User: Which surface of CcmA, a cell shape determination protein from Brevibacillus, does this nanobody cover?

Target: MEPGNIRSDLTITGTVSASGGVYHDVKVRGEGRVDGDVDCRTFTCMGRCEFYGSLKAETAKITGDAIVSQNMQAAKAKITGNLDIHGNAELQEVLLRGELRVDGHISGEELEIKGMLKAKGDCQAERFLATGSFTVGGLLNAGRVDVRLYGDSTAKEIGGDQICVRRGFGSGLGAMFQSLFSPSAGSLTAGTIEGDDIYLEYTKASVVRGNNVTIGPGCEIGLVEYKKTLQQDKDARVADSRKV

Starting nanobody: QVQLVESGGGVVQPGRSLRLSCAASGSNFVILLMGWYRQAPGKQRELVASIIAEDGSTNYADSVKGRFTISRDNSKNTMYLQMNSLKPEDTAVYYCYANIARLLPSGRLGFNNYWGQGTQVTVSS

Predicted starting complex, target first:
């Protein structure tokens, strides 16, 4: 790898196409299109940016819309608006205010979602912190899953150490969207939810497995298997339970 | 449905000021981001300024930095662009822009861009 003086900056103002390559800073102000793969240190988009290849960055800041037609990799991604990734996403730290779509799998360490995450594949993280909704086509797996539901969410399976799913109410992070959801409260649908400590509200699932399981209001669970404790709200429906 | 309405455009001499306004109206929406774009005849549309609703962070095109100021009032539904020291090259149609979250009929959040109709700013002697 050559020293940094072979990495030039790329600045796109207006509606301009540019070639992929290895850059220091990439800035788009307007409507930029980039042909080929991009490897850069910082990527900043204010407007609309479309990458026809893959995007690798240390830091990505998107204010507006971005499309990555292949894979995206970043250590930090801060998105206000929309980001579409048509491949896989490896985003170690994400702060999303808006919508993130990933056609493949998404992985990282901390995914903070204030809005909507749609992943057609799996979602893997250490911490998955969502205020809003999500659709994960496969497994949502994280050491900590902390969700404030606003609208409908789905995942095929959810796994974790600590899993907390609550309907959005009164939290500072939840206030941003609360006015949108007053008549239609949020819900989660999943097949299997498995973890150590589990608290669920307004969740429909076939099977919930854990050590300490609390089934809060609005839940409809087929089977709960628990090793230590099970607590069930009077408004929860659990068809069967067993201590294992 | 959400509608953006601009006002404040006009014809002014170089060195003078104009203040553009953009009001967002409708029901059941939350603004994430607002901004101003402009398009001069025969030129590409360019971002002039933007402001993030949650934290008030602003950004400006280099050509207007120090001369233009974007702001929002406390209602969070109206945005302003104060344009000082206007130059002939600032002549353009100015468009209000917003990224807005809405609850769709399906029960899901939708995140869409909305544009105003544009307001003409002409700076000429």
């Amino acid at each position: 790898m050559e020293p940094g003086n072979i990495r030039s900056d790329l600045t796109i103002t207006g509606t301009v196409s540019a070639s992929g390559g290895v850059y220091h800073d990439v800035k788009v102000r307007g409507e930029g299109r980039v042909d080929g793969d991009v490897d850069c240190r910082t990527f900043t988009c204010m407007g609309r940016c479309e990458f026809y290849g893959s995007l690798k960055a240390e830091t990505a800041k998107i204010t507006g819309d971005a499309i990555v037609s292949q894979n995206m990799q970043a250590a930090k991604a801060k998105i206000t608006g929309n980001l579409d990734i048509h491949g896989n996403a490896e985003l170690q730290e994400v702060l999303l205010r808006g919508e993130l779509r990933v056609d493949g799998h998404i992985s990282g360490e901390e995914l903070e979602i204030k809005g909507m995450l749609k992943a057609k594949g799996d979602c893997q993280a250490e911490r998955f912190l969502a205020t809003g909704s999500f659709t994960v086509g496969g497994l949502l797996n994280a050491g900590r899953v902390d969700v404030r539901l606003y609208g409908d969410s789905t995942a095929k399976e959810i796994g974790g150490d600590q899993i907390c799913v609550r309907r959005g109410f009164g939290s500072g992070l939840g206030a941003m969207f609360q006015s949108l959801f007053s008549p239609s409260a949020g819900s989660l649908t999943a097949g299997t939810i498995e973890g150590d400590d589990i608290y669920l509200e307004y969740t429909k699932a076939s099977v919930v497995r854990g050590n300490n399981v609390t089934i809060g209001p609005g839940c409809e669970i087929g089977l709960v298997e628990y090793k230590k404790t099970l607590q069930q709200d009077k408004d929860a429906r659990v068809a069967d339970s067993r201590k294992v | 449905q959400v509608q953006l309405v601009e006002s404040g455009g006009g014809v002014v001499q170089p060195g003078r000021s104009l203040r553009l306004s953009c009001a967002a109206s409708g029901s059941n929406f939350v603004i994430l981001l607002m901004g101003w774009y402009r398009q001069a005849p025969g030129k590409q549309r360019e971002l002039v300024a933007s402001i993030i609703a949650e934290d008030g962070s602003t950004n400006y095109a280099d050509s207007v930095k120090g001369r233009f100021t974007i702001s929002r009032d406390n209602s969070k539904n109206t945005m302003y662009l104060q344009m000082n020291s206007l130059k002939p090259e600032d002549t353009a149609v100015y468009y209000c822009y917003a990224n807005i979250a809405r609850l769709l009929p399906s029960g899901r959040l939708g995140f869409n861009n909305y544009w105003g109709q544009g307001t003409q700013v002409t700076v000429s002697s």

Reply: It covers a run of neighbouring strands and loops, plus a helical stretch bearing the target's Met176, Phe177 and Leu180. All structures and binding effects here are computed predictions, not experimental findings. Numbering is sequential along each chain, with no antibody scheme applied.

User: Each candidate is compared with the working design, the best so far. The binder's Leu109, in CDR3, rests against the target's Gly115, Phe177 and Phe181. Is L109D enhancing, neutral or detrimental?

Reply: Detrimental, by prediction. The candidate has no reliable bound arrangement, probably because a carboxylate gives up water and gains little beside two phenyl rings.

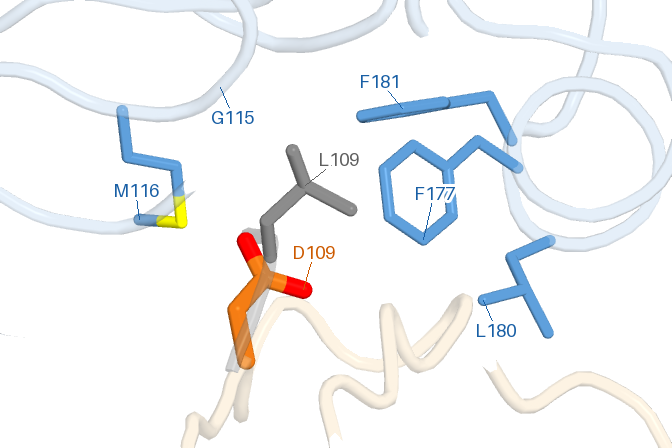
L109D near the target's Gly115, Phe177 and Phe181, with the old side chain gray, the new one orange and target residues blue. These views use one predicted model apiece and draw its polar contacts as dashes; only those that persist from model to model count as bonds in the text.

User: In CDR1, Val30 touches the target's Met176 and Leu180, while Leu32 grazes its Thr80, Arg97, Gly98 and Phe177. Does V30W+L32W impair binding?

Reply: Yes, predicted binding is impaired, and no convincing complex emerges. Two tryptophans may be too bulky here, though neither swap can be blamed individually.

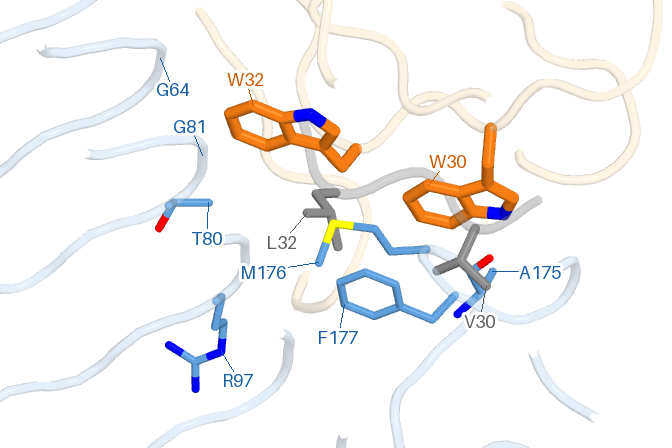
V30W+L32W near the target's Thr80, Arg97, Met176 and Phe177.

User: Leu33, also in CDR1, lies against the target's Thr63. Would L33E bind better or worse than the working design?

Reply: Worse, in the model, which cannot place it with confidence. Leucine can cover threonine's methyl group, whereas glutamate likely suffers from being partly buried.

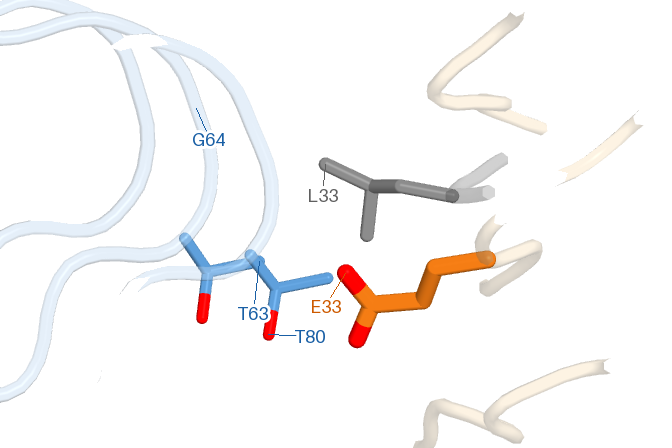
L33E beside the target's Thr63, Gly64 and Thr80.

User: Glu54 in CDR2 leans on the target's Arg97 and forms salt bridges with it and Lys114. Asn112 in CDR3 has no steady contact. Is E54D+N112Y a poorer binder?

Reply: No, it is predicted to be equivalent, so the working design stays. The shorter Asp54 keeps Arg97 but loses Lys114, and Tyr112 finds no lasting partner. The Lys114 bridge may be dispensable, although the paired swaps could mask each other.

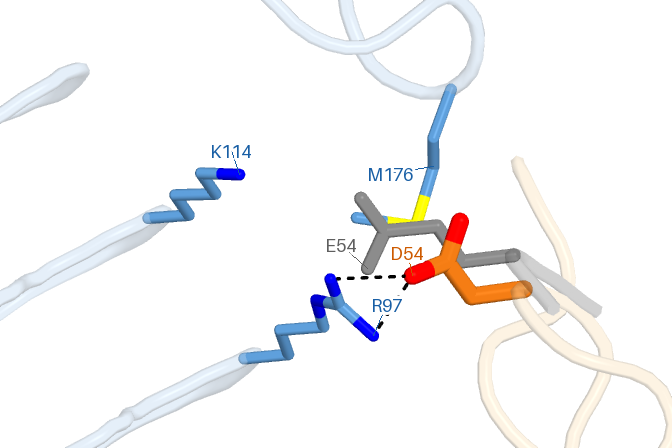
E54D with the target's Arg97, Lys114 and Met176.

User: Ile52 in CDR2 also contacts the target's Thr63. What is the expected outcome of I52F?

Reply: Likely impaired binding, with no dependable docking. Phenylalanine is still hydrophobic, so its large, flat ring may be the difficulty.

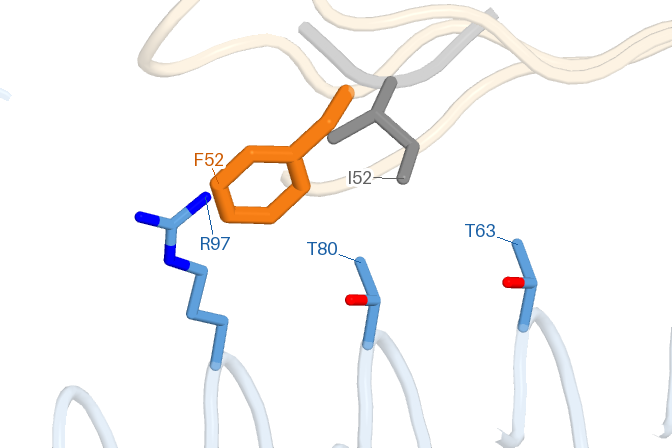
I52F beside the target's Thr63, Thr80 and Arg97.

User: How would you classify I52H, at that same contact with Thr63?

Reply: Detrimental, as modelled. Its placement is uncertain too. Histidine brings another flat ring, and adds polar atoms where isoleucine offers only hydrocarbon.

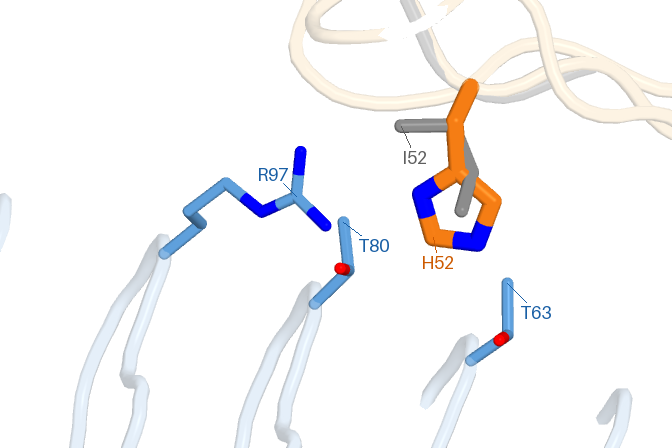
I52H laid onto the working design's pose, near the target's Thr63, Thr80 and Arg97.

User: Does I52D, replacing that isoleucine with an acid, impair binding?

Reply: Yes, predicted binding suffers, and no trustworthy pose results, despite the target's Arg97 nearby. Aspartate is small, so bulk alone cannot explain all three swaps. The site seems to favor isoleucine's shape and nonpolar character together.

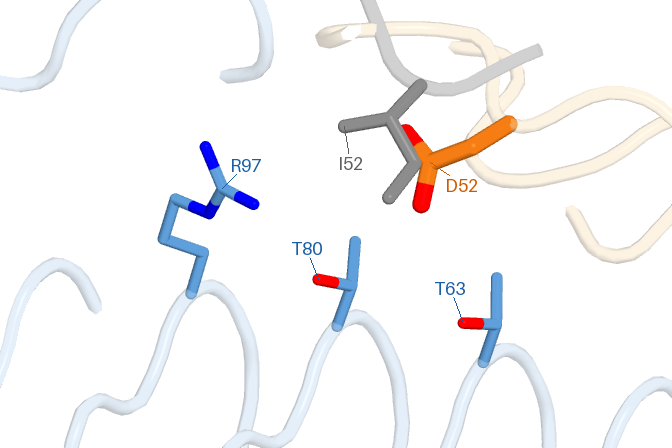
I52D near the target's Thr63, Thr80 and Arg97.

User: Back to Leu33 and its contact with the target's Thr63. Would L33R bind better or worse?

Reply: Worse, the prediction says, with no settled binding mode. Since both charges fare poorly, the likely cause is losing a compact nonpolar contact.

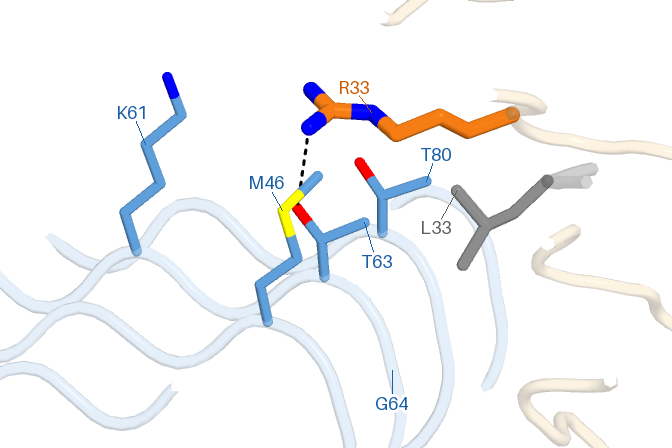
L33R among the target's Met46, Lys61, Thr63 and Thr80.

User: Asn59 in CDR2 sits against the target's Met46. Is N59I a poorer binder?

Reply: No, its computed binding is about the same, and it is not kept. Ile59 touches both Met46 and Thr63, and the binder's Gly107 gains a backbone hydrogen bond with the target's Asp152. The position appears to accept polar or nonpolar residues, and added contacts need not bring a gain.

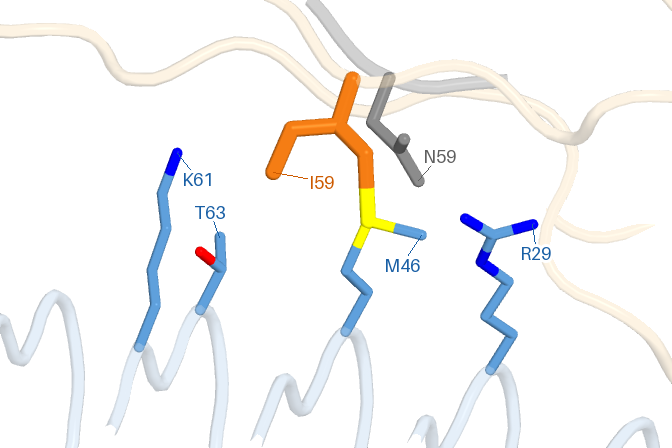
N59I near the target's Arg29, Met46 and Thr63.

User: Arg108 in CDR3 lies close to the target's Lys118, another positive charge. What should I expect from R108N?

Reply: Likely improved binding, and it becomes the working design. Asn108 nestles against the target's Asp152 and hydrogen-bonds to its backbone, though the binder's Leu103 loses the target's Phe181. Relief of charge repulsion plausibly helps, perhaps along with the new bond.

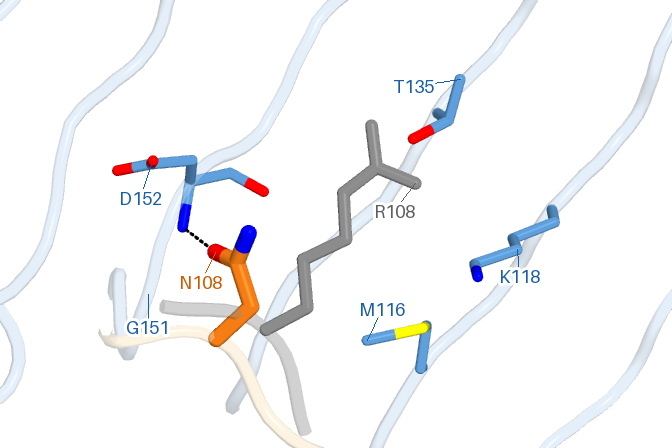
R108N near the target's Lys118 and Asp152.

User: Asn28 in CDR1 brushes the target's Leu180, and Asn99 in CDR3 only skims its Asp65, Gly81 and Asn82. Is N28D+N99K enhancing, neutral or detrimental?

Reply: Enhancing, by prediction, so both swaps join R108N. Lys99 forms a salt bridge with the target's Asp65, hydrogen-bonds to Asn82 and lies along Gly64 and Gly81. Asp28 still just brushes Leu180. Lysine's reach and charge offer a plausible explanation, but no candidate separates the two swaps.

Elsewhere, the binder's Ala101 meets the target's Phe177, and Leu103 regains Phe181. Asn108 loses its contacts with Asp152, so its lasting value may be the absence of a positive charge.

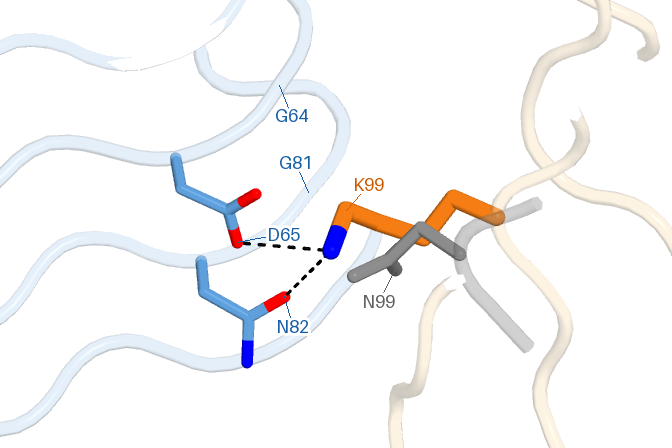
N99K with the target's Gly64, Asp65, Gly81 and Asn82.

User: Ser57 in CDR2 makes no consistent contact with the target. Does S57G impair binding?

Reply: No, predicted binding is left intact. Glycine makes no regular contact either, so the serine side chain probably contributes little. The working design is unchanged.

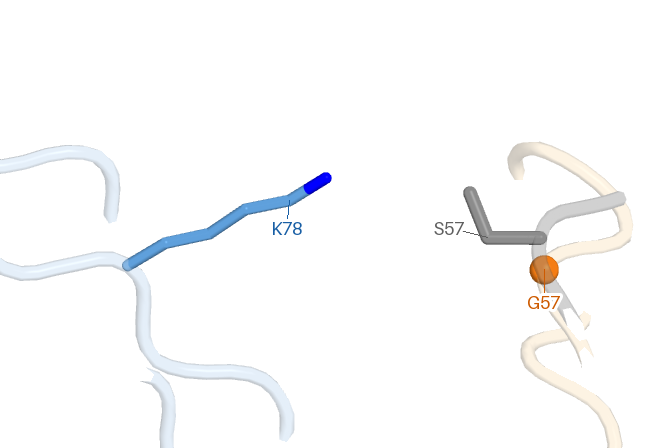
S57G near the target's Lys78.

User: Arg102 in CDR3 also lacks a steady partner on the target. Would R102P bind better or worse?

Reply: Far worse, in the model, and no credible complex forms. Lost side-chain contacts cannot explain this. Proline restricts the backbone and removes its amide hydrogen, which may distort the loop that presents Lys99, Leu109 and Phe111 to the target.

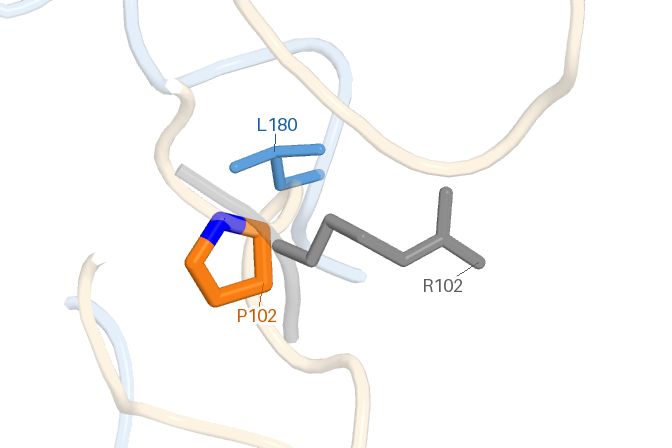
R102P laid onto the working design's pose, near the target's Leu180.

User: Is R102E, at that same unpartnered arginine, a poorer binder?

Reply: No, it is predicted to bind better, and it is kept. Glu102 only grazes the target's Leu180, and the binder's Ala101 loses Phe177, so the contacts do not explain the gain. Unlike proline, glutamate leaves the backbone free, and its charge might suit a face with several lysines and arginines.

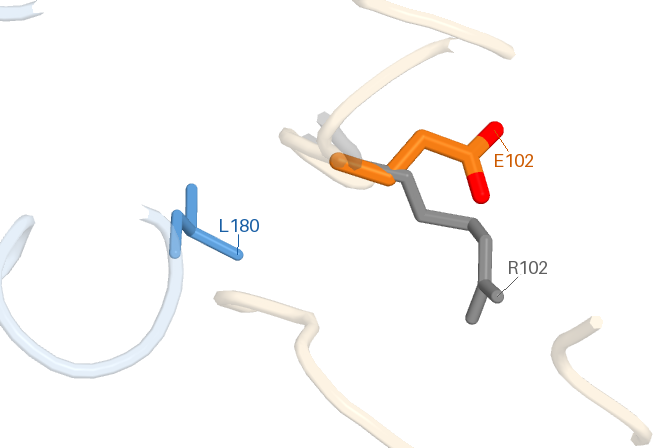
R102E near the target's Leu180.

User: Which design comes out best overall?

Reply: The one carrying N28D+N99K+R102E+R108N. It is predicted to bind far better than the starting nanobody, with a confidently modelled interface.

Final nanobody: QVQLVESGGGVVQPGRSLRLSCAASGSDFVILLMGWYRQAPGKQRELVASIIAEDGSTNYADSVKGRFTISRDNSKNTMYLQMNSLKPEDTAVYYCYAKIAELLPSGNLGFNNYWGQGTQVTVSS

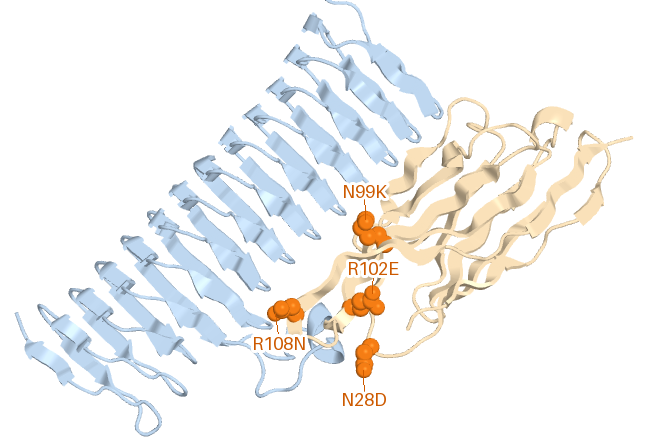
The whole final complex, with the target pale blue, the binder pale orange and side chains that differ from the start as orange spheres.

User: What does this target want from a binder?

Reply: The predictions favor nonpolar side chains of moderate size at two patches. The binder's Leu33 and Ile52 cover the target's Thr63 and Thr80, while Val30, Leu103 and Leu109 meet the patch formed by Met176, Phe177, Leu180 and Phe181. The binder's Phe111, never varied, lies across the target's Gly98, Glu99, Gly115 and Met116.

Around these, they favor matched charges: a lysine at binder position 99 facing the target's Asp65, and an acid at 54 facing Arg97. The binder's Arg45, Asp55 and Asp62 also pair with the target's Glu31, Lys78 and Arg29, respectively, though their importance is untested. Neutral asparagine at 108 and glutamate at 102 are each preferred to arginine, while 57 and 59 tolerate the swaps tried.

The predictions argue against charges at binder position 33, an acid at 109, rings or an acid at 52, paired tryptophans at 30 and 32, a positive charge beside the target's Lys118, and especially proline at 102.